The starting design is a 76-residue helical minibinder against a DUF1795 domain-containing protein from Methanobrevibacter. The structures and binding outcomes described here are all computed, not measured.

Target sequence: MSNLNTCSNEKLSFKYSDEWELEEVPLENNPDCIATLSYEDGSLLNVIAFQSEMPSLDDFKEIIEESLLNDNAEIVSSEIANVGKRQTIQIHSKISIPEIDFEMFSVVFLEEGFVYIFELRTVSDIVSKFMEIVRTIEILE

Starting binder sequence: MSEEERKKIKERLKKAGYFALYFYAKIVKKLGNKEKAEALKKIVLAAREKAKEDDPEAEEALEEAVRLLDELLSSN

Folding the sequences together gives this model.
Amino acid sequence: MSNLNTCSNEKLSFKYSDEWELEEVPLENNPDCIATLSYEDGSLLNVIAFQSEMPSLDDFKEIIEESLLNDNAEIVSSEIANVGKRQTIQIHSKISIPEIDFEMFSVVFLEEGFVYIFELRTVSDIVSKFMEIVRTIEILE
Amino acid sequence: MSEEERKKIKERLKKAGYFALYFYAKIVKKLGNKEKAEALKKIVLAAREKAKEDDPEAEEALEEAVRLLDELLSSN
């Protein structure tokens, strides 16, 4: 049982175990991505934040679903559900190609004029490890 | 919500998706998995063609993703 590492900036913080490695953000022109973590199996967690007009979660969910369908993703499940006291959009989608199922798990929420997206991309069953991180999210004033 | 704001949000989500493919290419190369690299390359190439019209900065990231995957695929 390893100690938890903390990733934080002026807007949010979260914790992650030593099973994850914090990656260098690769390009200056990727402004919305505030952190990227990798798991040993090659899975990738991106943390995205951007300022936006405050639509309802239902409106955002519809927009995300449209975006996924335009990318030919299969939406396996899409719902509004709580993580602790925080209401979130939770989406499971996947793209199948002949040799690989590429799965994505997204947890999305709105806070004080910002959209926050935690996206896991994986080829293995590690959604529980992803949710361990999601449960530690704190939004900073 | 206005149609203009909806369009802006969709473009942000598309950009994030493009950059995530670059991140995944880095991980696949690090792991040395050629089978996954071949499969991912097909996805990256399709995304790059869309990005040429939509987002030149994302196209640049996807070009780098292709180079990383090709480097792995051409290795012994």
């Amino acid at each position: 049982m390893s100690n938890l590492n903390t990733c934080s900036n002026e807007k949010l913080s979260f914790k992650y175990s030593d099973e994850w490695e914090l990656e260098e953000v690769p390009l200056e022109n990727n402004p919305d991505c505030i952190a990227t973590l990798s798991y040993e199996d090659g899975s990738l967690l991106n943390v995205i934040a951007f300022q936006s007009e405050m639509p309802s979660l239902d409106d955002f969910k519809e927009i995300i679903e449209e975006s996924l369908l335009n990318d030919n993703a299969e939406i396996v499940s899409s719902e509004i559900a709580n993580v602790g006291k925080r209401q979130t959009i939770q989406i499971h989608s996947k793209i199948s190609i002949p040799e690989i199922d590429f799965e994505m798990f997204s947890v999305v929420f709105l806070e004080e004029g910002f959209v926050y997206i935690f996206e896991l991309r994986t080829v293995s069953d590690i959604v529980s490890k992803f949710m361990e991180i999601v449960r530690t999210i704190e939004i900073l004033e | 919500m206005s149609e203009e704001e909806r369009k802006k949000i969709k473009e942000r989500l598309k950009k994030a998706g493009y950059f995530a493919l670059y991140f995944y290419a880095k991980i696949v190369k690090k792991l040395g998995n050629k089978e996954k690299a071949e499969a991912l390359k097909k996805i990256v190439l399709a995304a790059r063609e869309k990005a040429k019209e939509d987002d030149p900065e994302a196209e640049e990231a996807l070009e780098e993703a292709v180079r990383l995957l090709d480097e792995l695929l051409s290795s012994n």

Helix 1 makes most of the contacts. Its I9 and L13 lie against a target helix around F60, I63 and I64, while its F23, Y24 and I27 rest on target strands around L44 and F102. Binder R6 and K10 form salt bridges with target E66, and binder R12 with target D32. Helices 2 and 3 touch the edges of the site. Each variant is built on and compared with the reference, the best design so far.

The first edit is Y22->V, at a helix 1 residue with no lasting target contact. Predicted affinity decreases. Valine makes no contact either, and binder F23 loses target N46. Valine's poorer fit to helices may matter, but the contacts give no clear explanation.

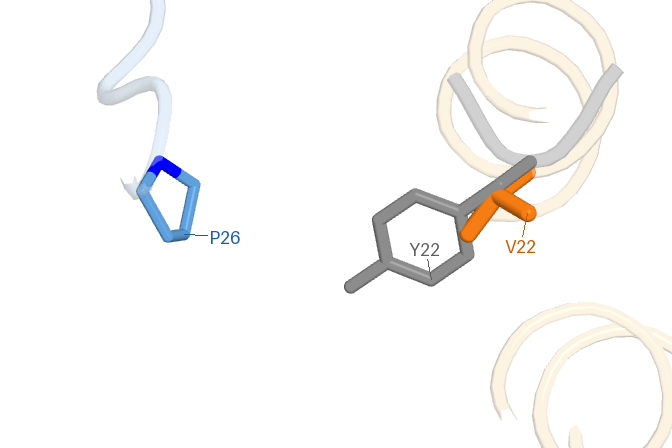
Y22->V near target P26, with the old side chain gray, the new one orange and target residues blue. Throughout, dashed lines are the polar contacts of just the one model drawn; the text follows the consensus of the predictions, so the two can differ.

K30->R changes another helix 1 residue without a steady partner. Predicted affinity stays about the same. The arginine pairs with target E23 and touches target G42, apparently to little benefit.

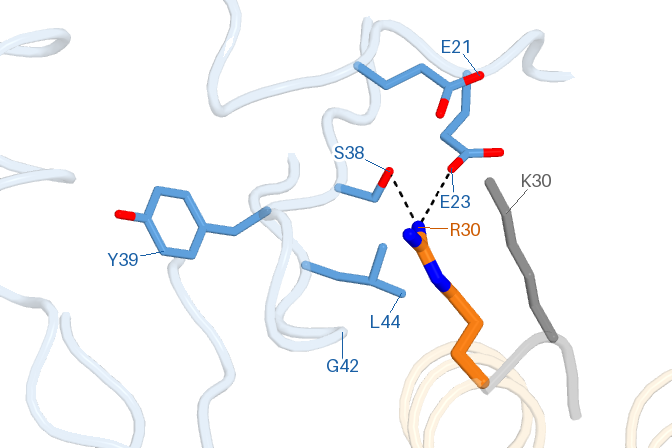
K30->R with target E21, E23, S38 and G42.

Y24->M replaces the helix 1 ring that leans on target F102. The variant is expected to bind about as well as the reference. Methionine keeps F102 and reaches target L44 and R121, suggesting that a flexible hydrophobic chain can stand in for the ring.

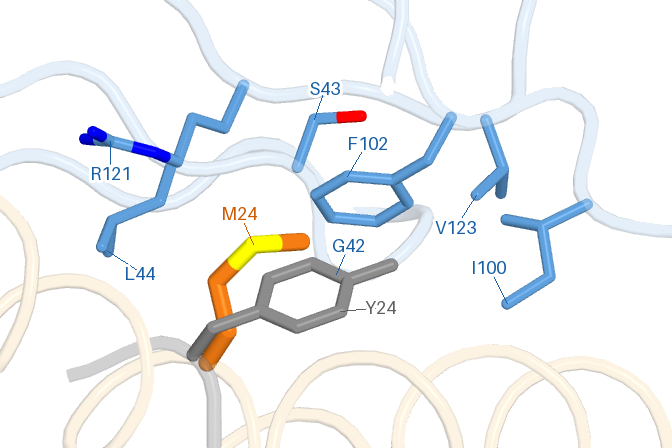
Y24->M with target L44, F102 and R121.

At the binder's N-terminus, M1->Q alters a residue touching target P55 and I63. Predicted binding is essentially unchanged. Glutamine only grazes target E53, so the terminal hydrophobic contact seems dispensable.

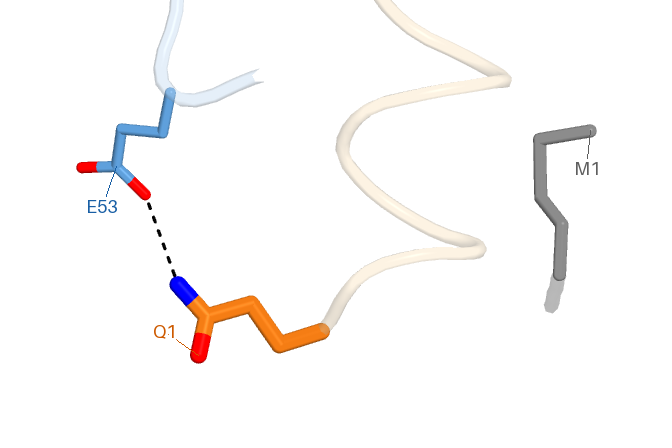
M1->Q near target E53, with the old binder laid onto the new pose.

I9->K edits the helix 1 isoleucine nestled against target F60 and I63. Predicted affinity decreases sharply. The binder can no longer be placed with confidence, so the new contacts are unknown. Burying a charge in this hydrophobic patch is the likely cost.

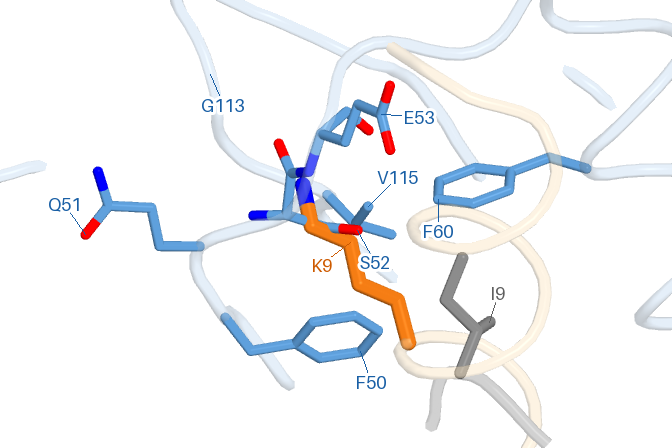
I9->K laid onto the earlier design's pose, near target F50, S52, E53 and F60.

One variant combines R12->K, G17->Q and E57->D. In helix 1, R12 pairs with target D32 and touches target F50, while G17 has no steady contact; E57 in helix 3 meets target N29. Predicted affinity holds level. Lysine keeps both of arginine's partners, glutamine hydrogen-bonds to target R121, and aspartate only brushes N29. Small gains and losses may cancel.

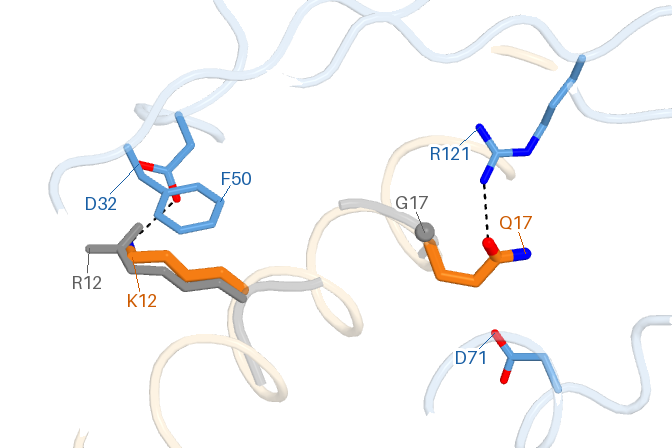
R12->K and G17->Q with target D32, F50 and R121.

K26->R changes a helix 1 lysine that has no stable hold on the target. The edit is predicted to strengthen binding, and it enters the reference. Arginine forms a salt bridge with target E23, plausibly helped by the reach and hydrogen-bonding geometry of its guanidinium group.

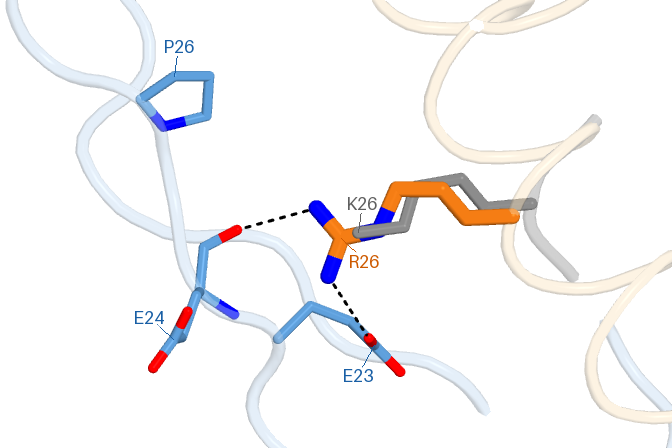
K26->R with target E23, E24 and P26.

K30->R, at the lysine that earlier lacked a steady partner, is now tried alongside R26. This time predicted affinity decreases. R30 hydrogen-bonds to target S38 and again pairs with target E23. The binder's neighbouring arginines may compete for that carboxylate, which would explain why the edit was harmless before.

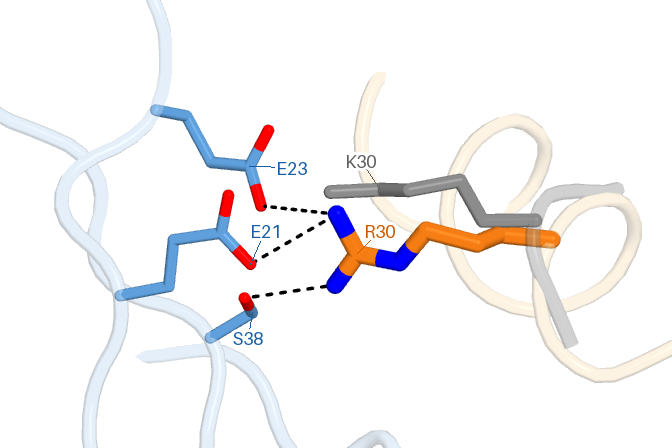
K30->R with target E21, E23 and S38.

A16->R lengthens a small residue in the middle of helix 1 that makes no steady contact. The variant is expected to be a stronger binder and becomes the reference. Arginine lies along target I48 and forms a salt bridge with target E119. Filling that space and pairing with the acid probably outweigh repulsion from nearby target R121.

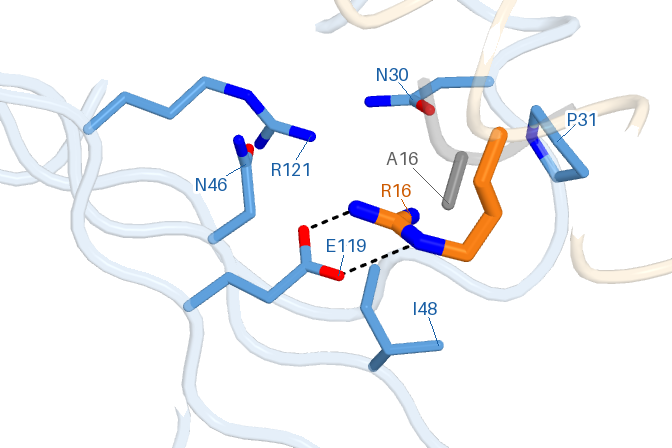
A16->R with target I48, E119 and R121.

R26->F puts a ring in place of the arginine that pairs with target E23 and, in the current reference, also touches target L44. It is predicted to weaken binding greatly. Phenylalanine keeps L44 but cannot make the salt bridge, so hydrophobic contact alone appears insufficient here.

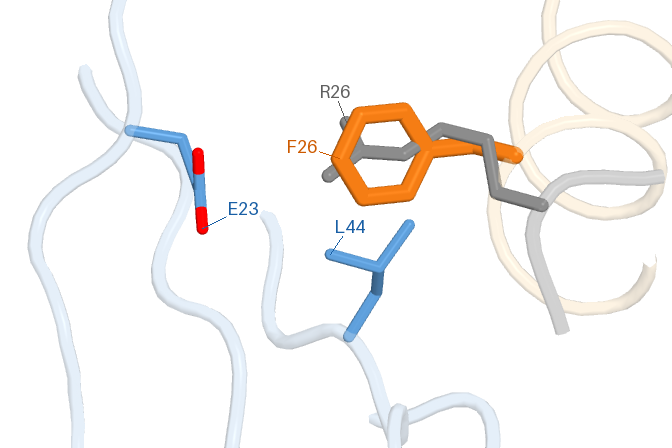
R26->F with target E23 and L44.

R26->K restores the original lysine at the same position, beside target E23 and L44. Again predicted affinity decreases steeply. Lysine is modelled with both contacts intact, although binder I27 loses target V123. The contacts hardly explain so large a drop, but the results at this position point to a need for arginine itself, beyond its charge.

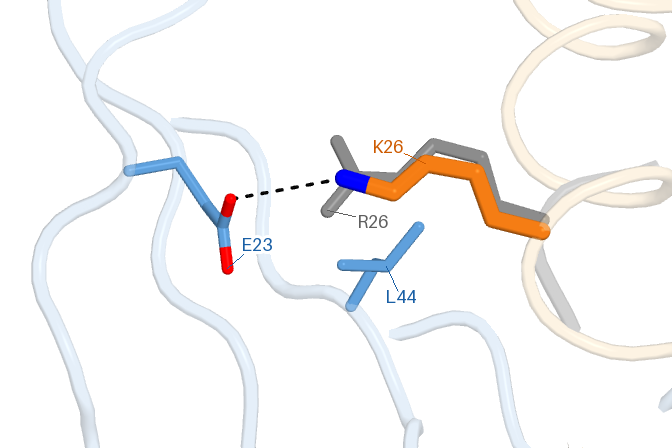
R26->K with target E23 and L44.

K15->R, K36->A and E57->Y come together, one in each helix. K15 only skims target P31, K36 touches target E99 and I100 and hydrogen-bonds to the E99 backbone, and E57 makes a backbone hydrogen bond with target N29. Predicted affinity increases, and all three edits are carried forward. R15 rests on P31 and pairs with target D32, A36 keeps E99 and I100 without the hydrogen bond, and Y57 covers N29 and P31. A closer grip on the target's N29–D32 loop may be responsible, though no edit can be credited alone.

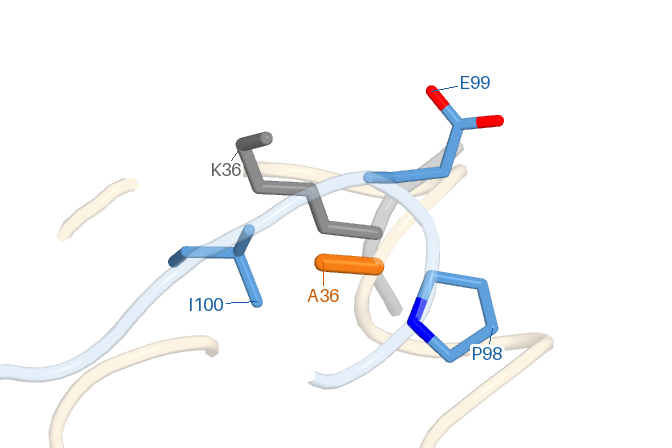
K36->A with target P98, E99 and I100.

Another variant joins R6->K and F19->W in helix 1 with A39->L in helix 2. R6 touches target I63, F19 lies on target N29 and N30, and A39 meets target P98. The result is expected to be a weaker binder. K6 loses its contact, W19 adds target L27, and L39 stays on P98, while binder R15 slips off target P31. The bulkier residues may disturb the fit against the loops, but the effects cannot be separated.

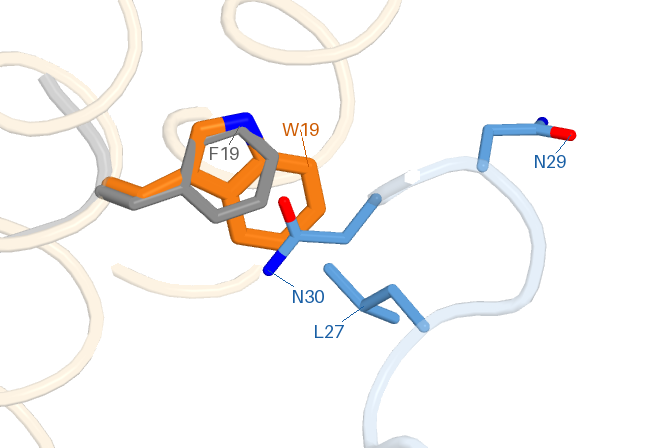
F19->W with target L27, N29 and N30.

E60->M changes a helix 3 residue that only brushes target N29. Predicted affinity hardly moves. Methionine finds no lasting partner, as fits a position on the fringe of the interface.

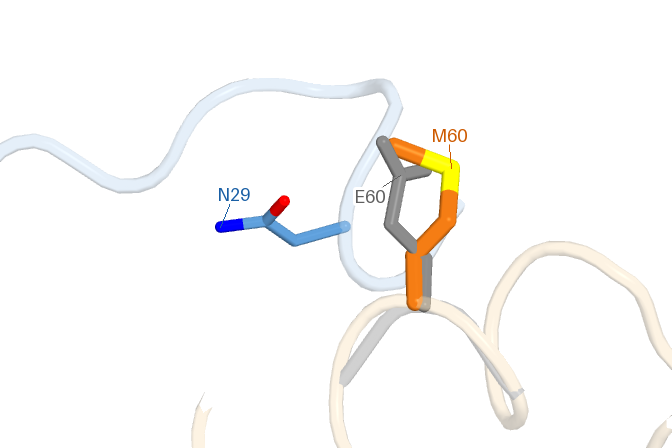
E60->M near target N29.

I27->D introduces an acid where the helix 1 isoleucine sits among target L44, F102 and R121. This is predicted to weaken binding severely. Aspartate keeps F102 and forms a salt bridge with R121, but loses L44. The ion pair probably cannot repay the cost of removing water from a carboxylate in such hydrophobic surroundings.

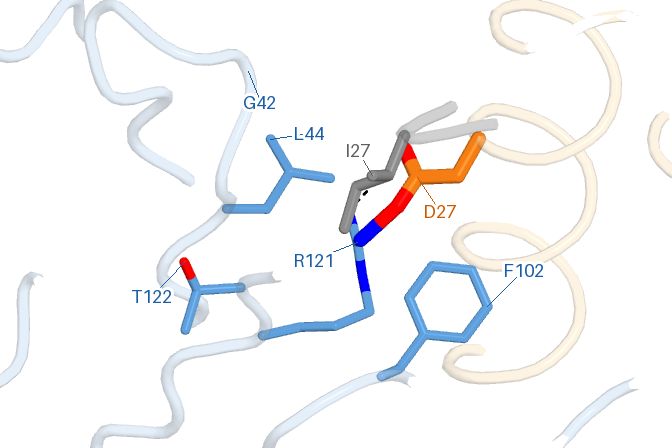
I27->D with target L44, F102 and R121.

E5->N, K10->Y and E60->T are made together. In helix 1, E5 hydrogen-bonds to target S52 and the backbone of the like-charged target E53, and K10 pairs with target E66; binder E60 grazes target N29. Predicted affinity is much the same. N5 keeps the backbone bond and sheds the repulsion but loses S52, and T60 has no steady contact. Y10 trades the salt bridge for contact with target I63, E66 and S67 and a hydrogen bond to target N70. These exchanges may roughly balance.

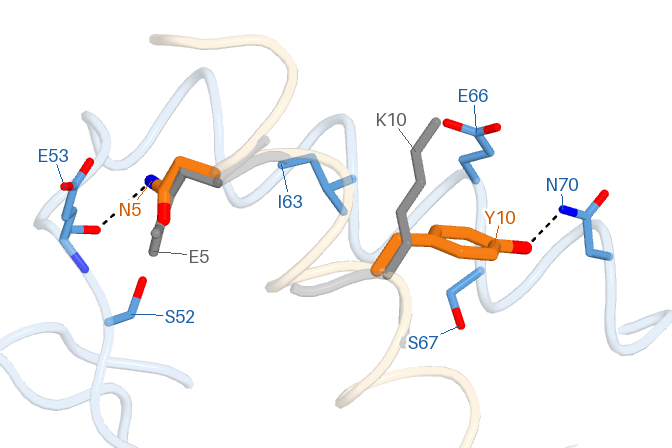
E5->N and K10->Y with target S52, E53, I63, E66, S67 and N70.

F23->L shrinks the helix 1 side chain lying over target L44, N46 and R121. No appreciable change in binding is predicted. Leucine reaches the same residues, so aromaticity seems unnecessary here.

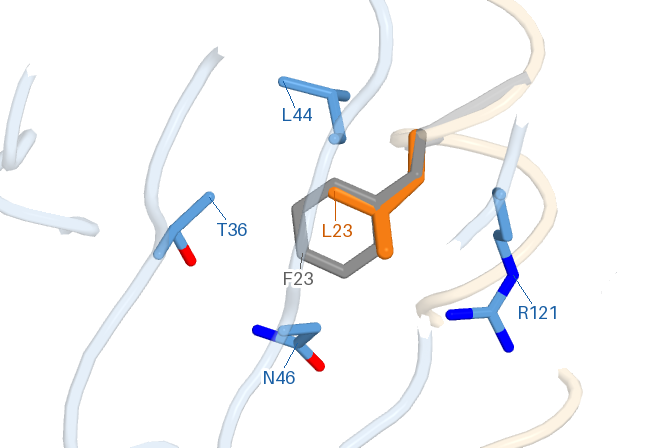
F23->L with target T36, L44, N46 and R121.

The best design overall carries K15->R, A16->R, K26->R, K36->A and E57->Y. It is expected to be a much stronger binder than the starting design, and its interface is modelled with confidence.

Final binder sequence: MSEEERKKIKERLKRRGYFALYFYARIVKKLGNKEAAEALKKIVLAAREKAKEDDPYAEEALEEAVRLLDELLSSN

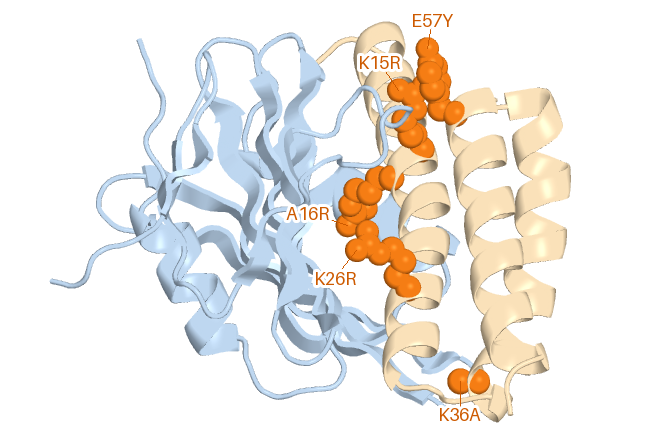
The final complex, with the target pale blue, the binder pale orange and side chains that differ from the start as orange spheres.

Against this target, the predictions favor a helix with hydrophobic anchors and well-placed arginines. Binder I9, accompanied by the untested L13, covers the target's F60 and I63 patch, and binder I27 fits between target L44 and F102. Both isoleucine positions appear to need nonpolar side chains. Binder positions 23 and 24 are more forgiving, accepting leucine and methionine respectively. Arginine is favored at binder position 16, facing target E119, and at 26, facing target E23, where neither lysine nor phenylalanine substitutes. Binder R15 and Y57 against the target's N29–D32 loop are favored as a set with A36, while binder positions 1 and 60 seem to matter little.

The predictions argue against charges at the hydrophobic anchors, even where a salt bridge is available, and against a second arginine at binder position 30 once R26 engages target E23. They also disfavor valine at binder position 22 and the combination of K6, W19 and L39.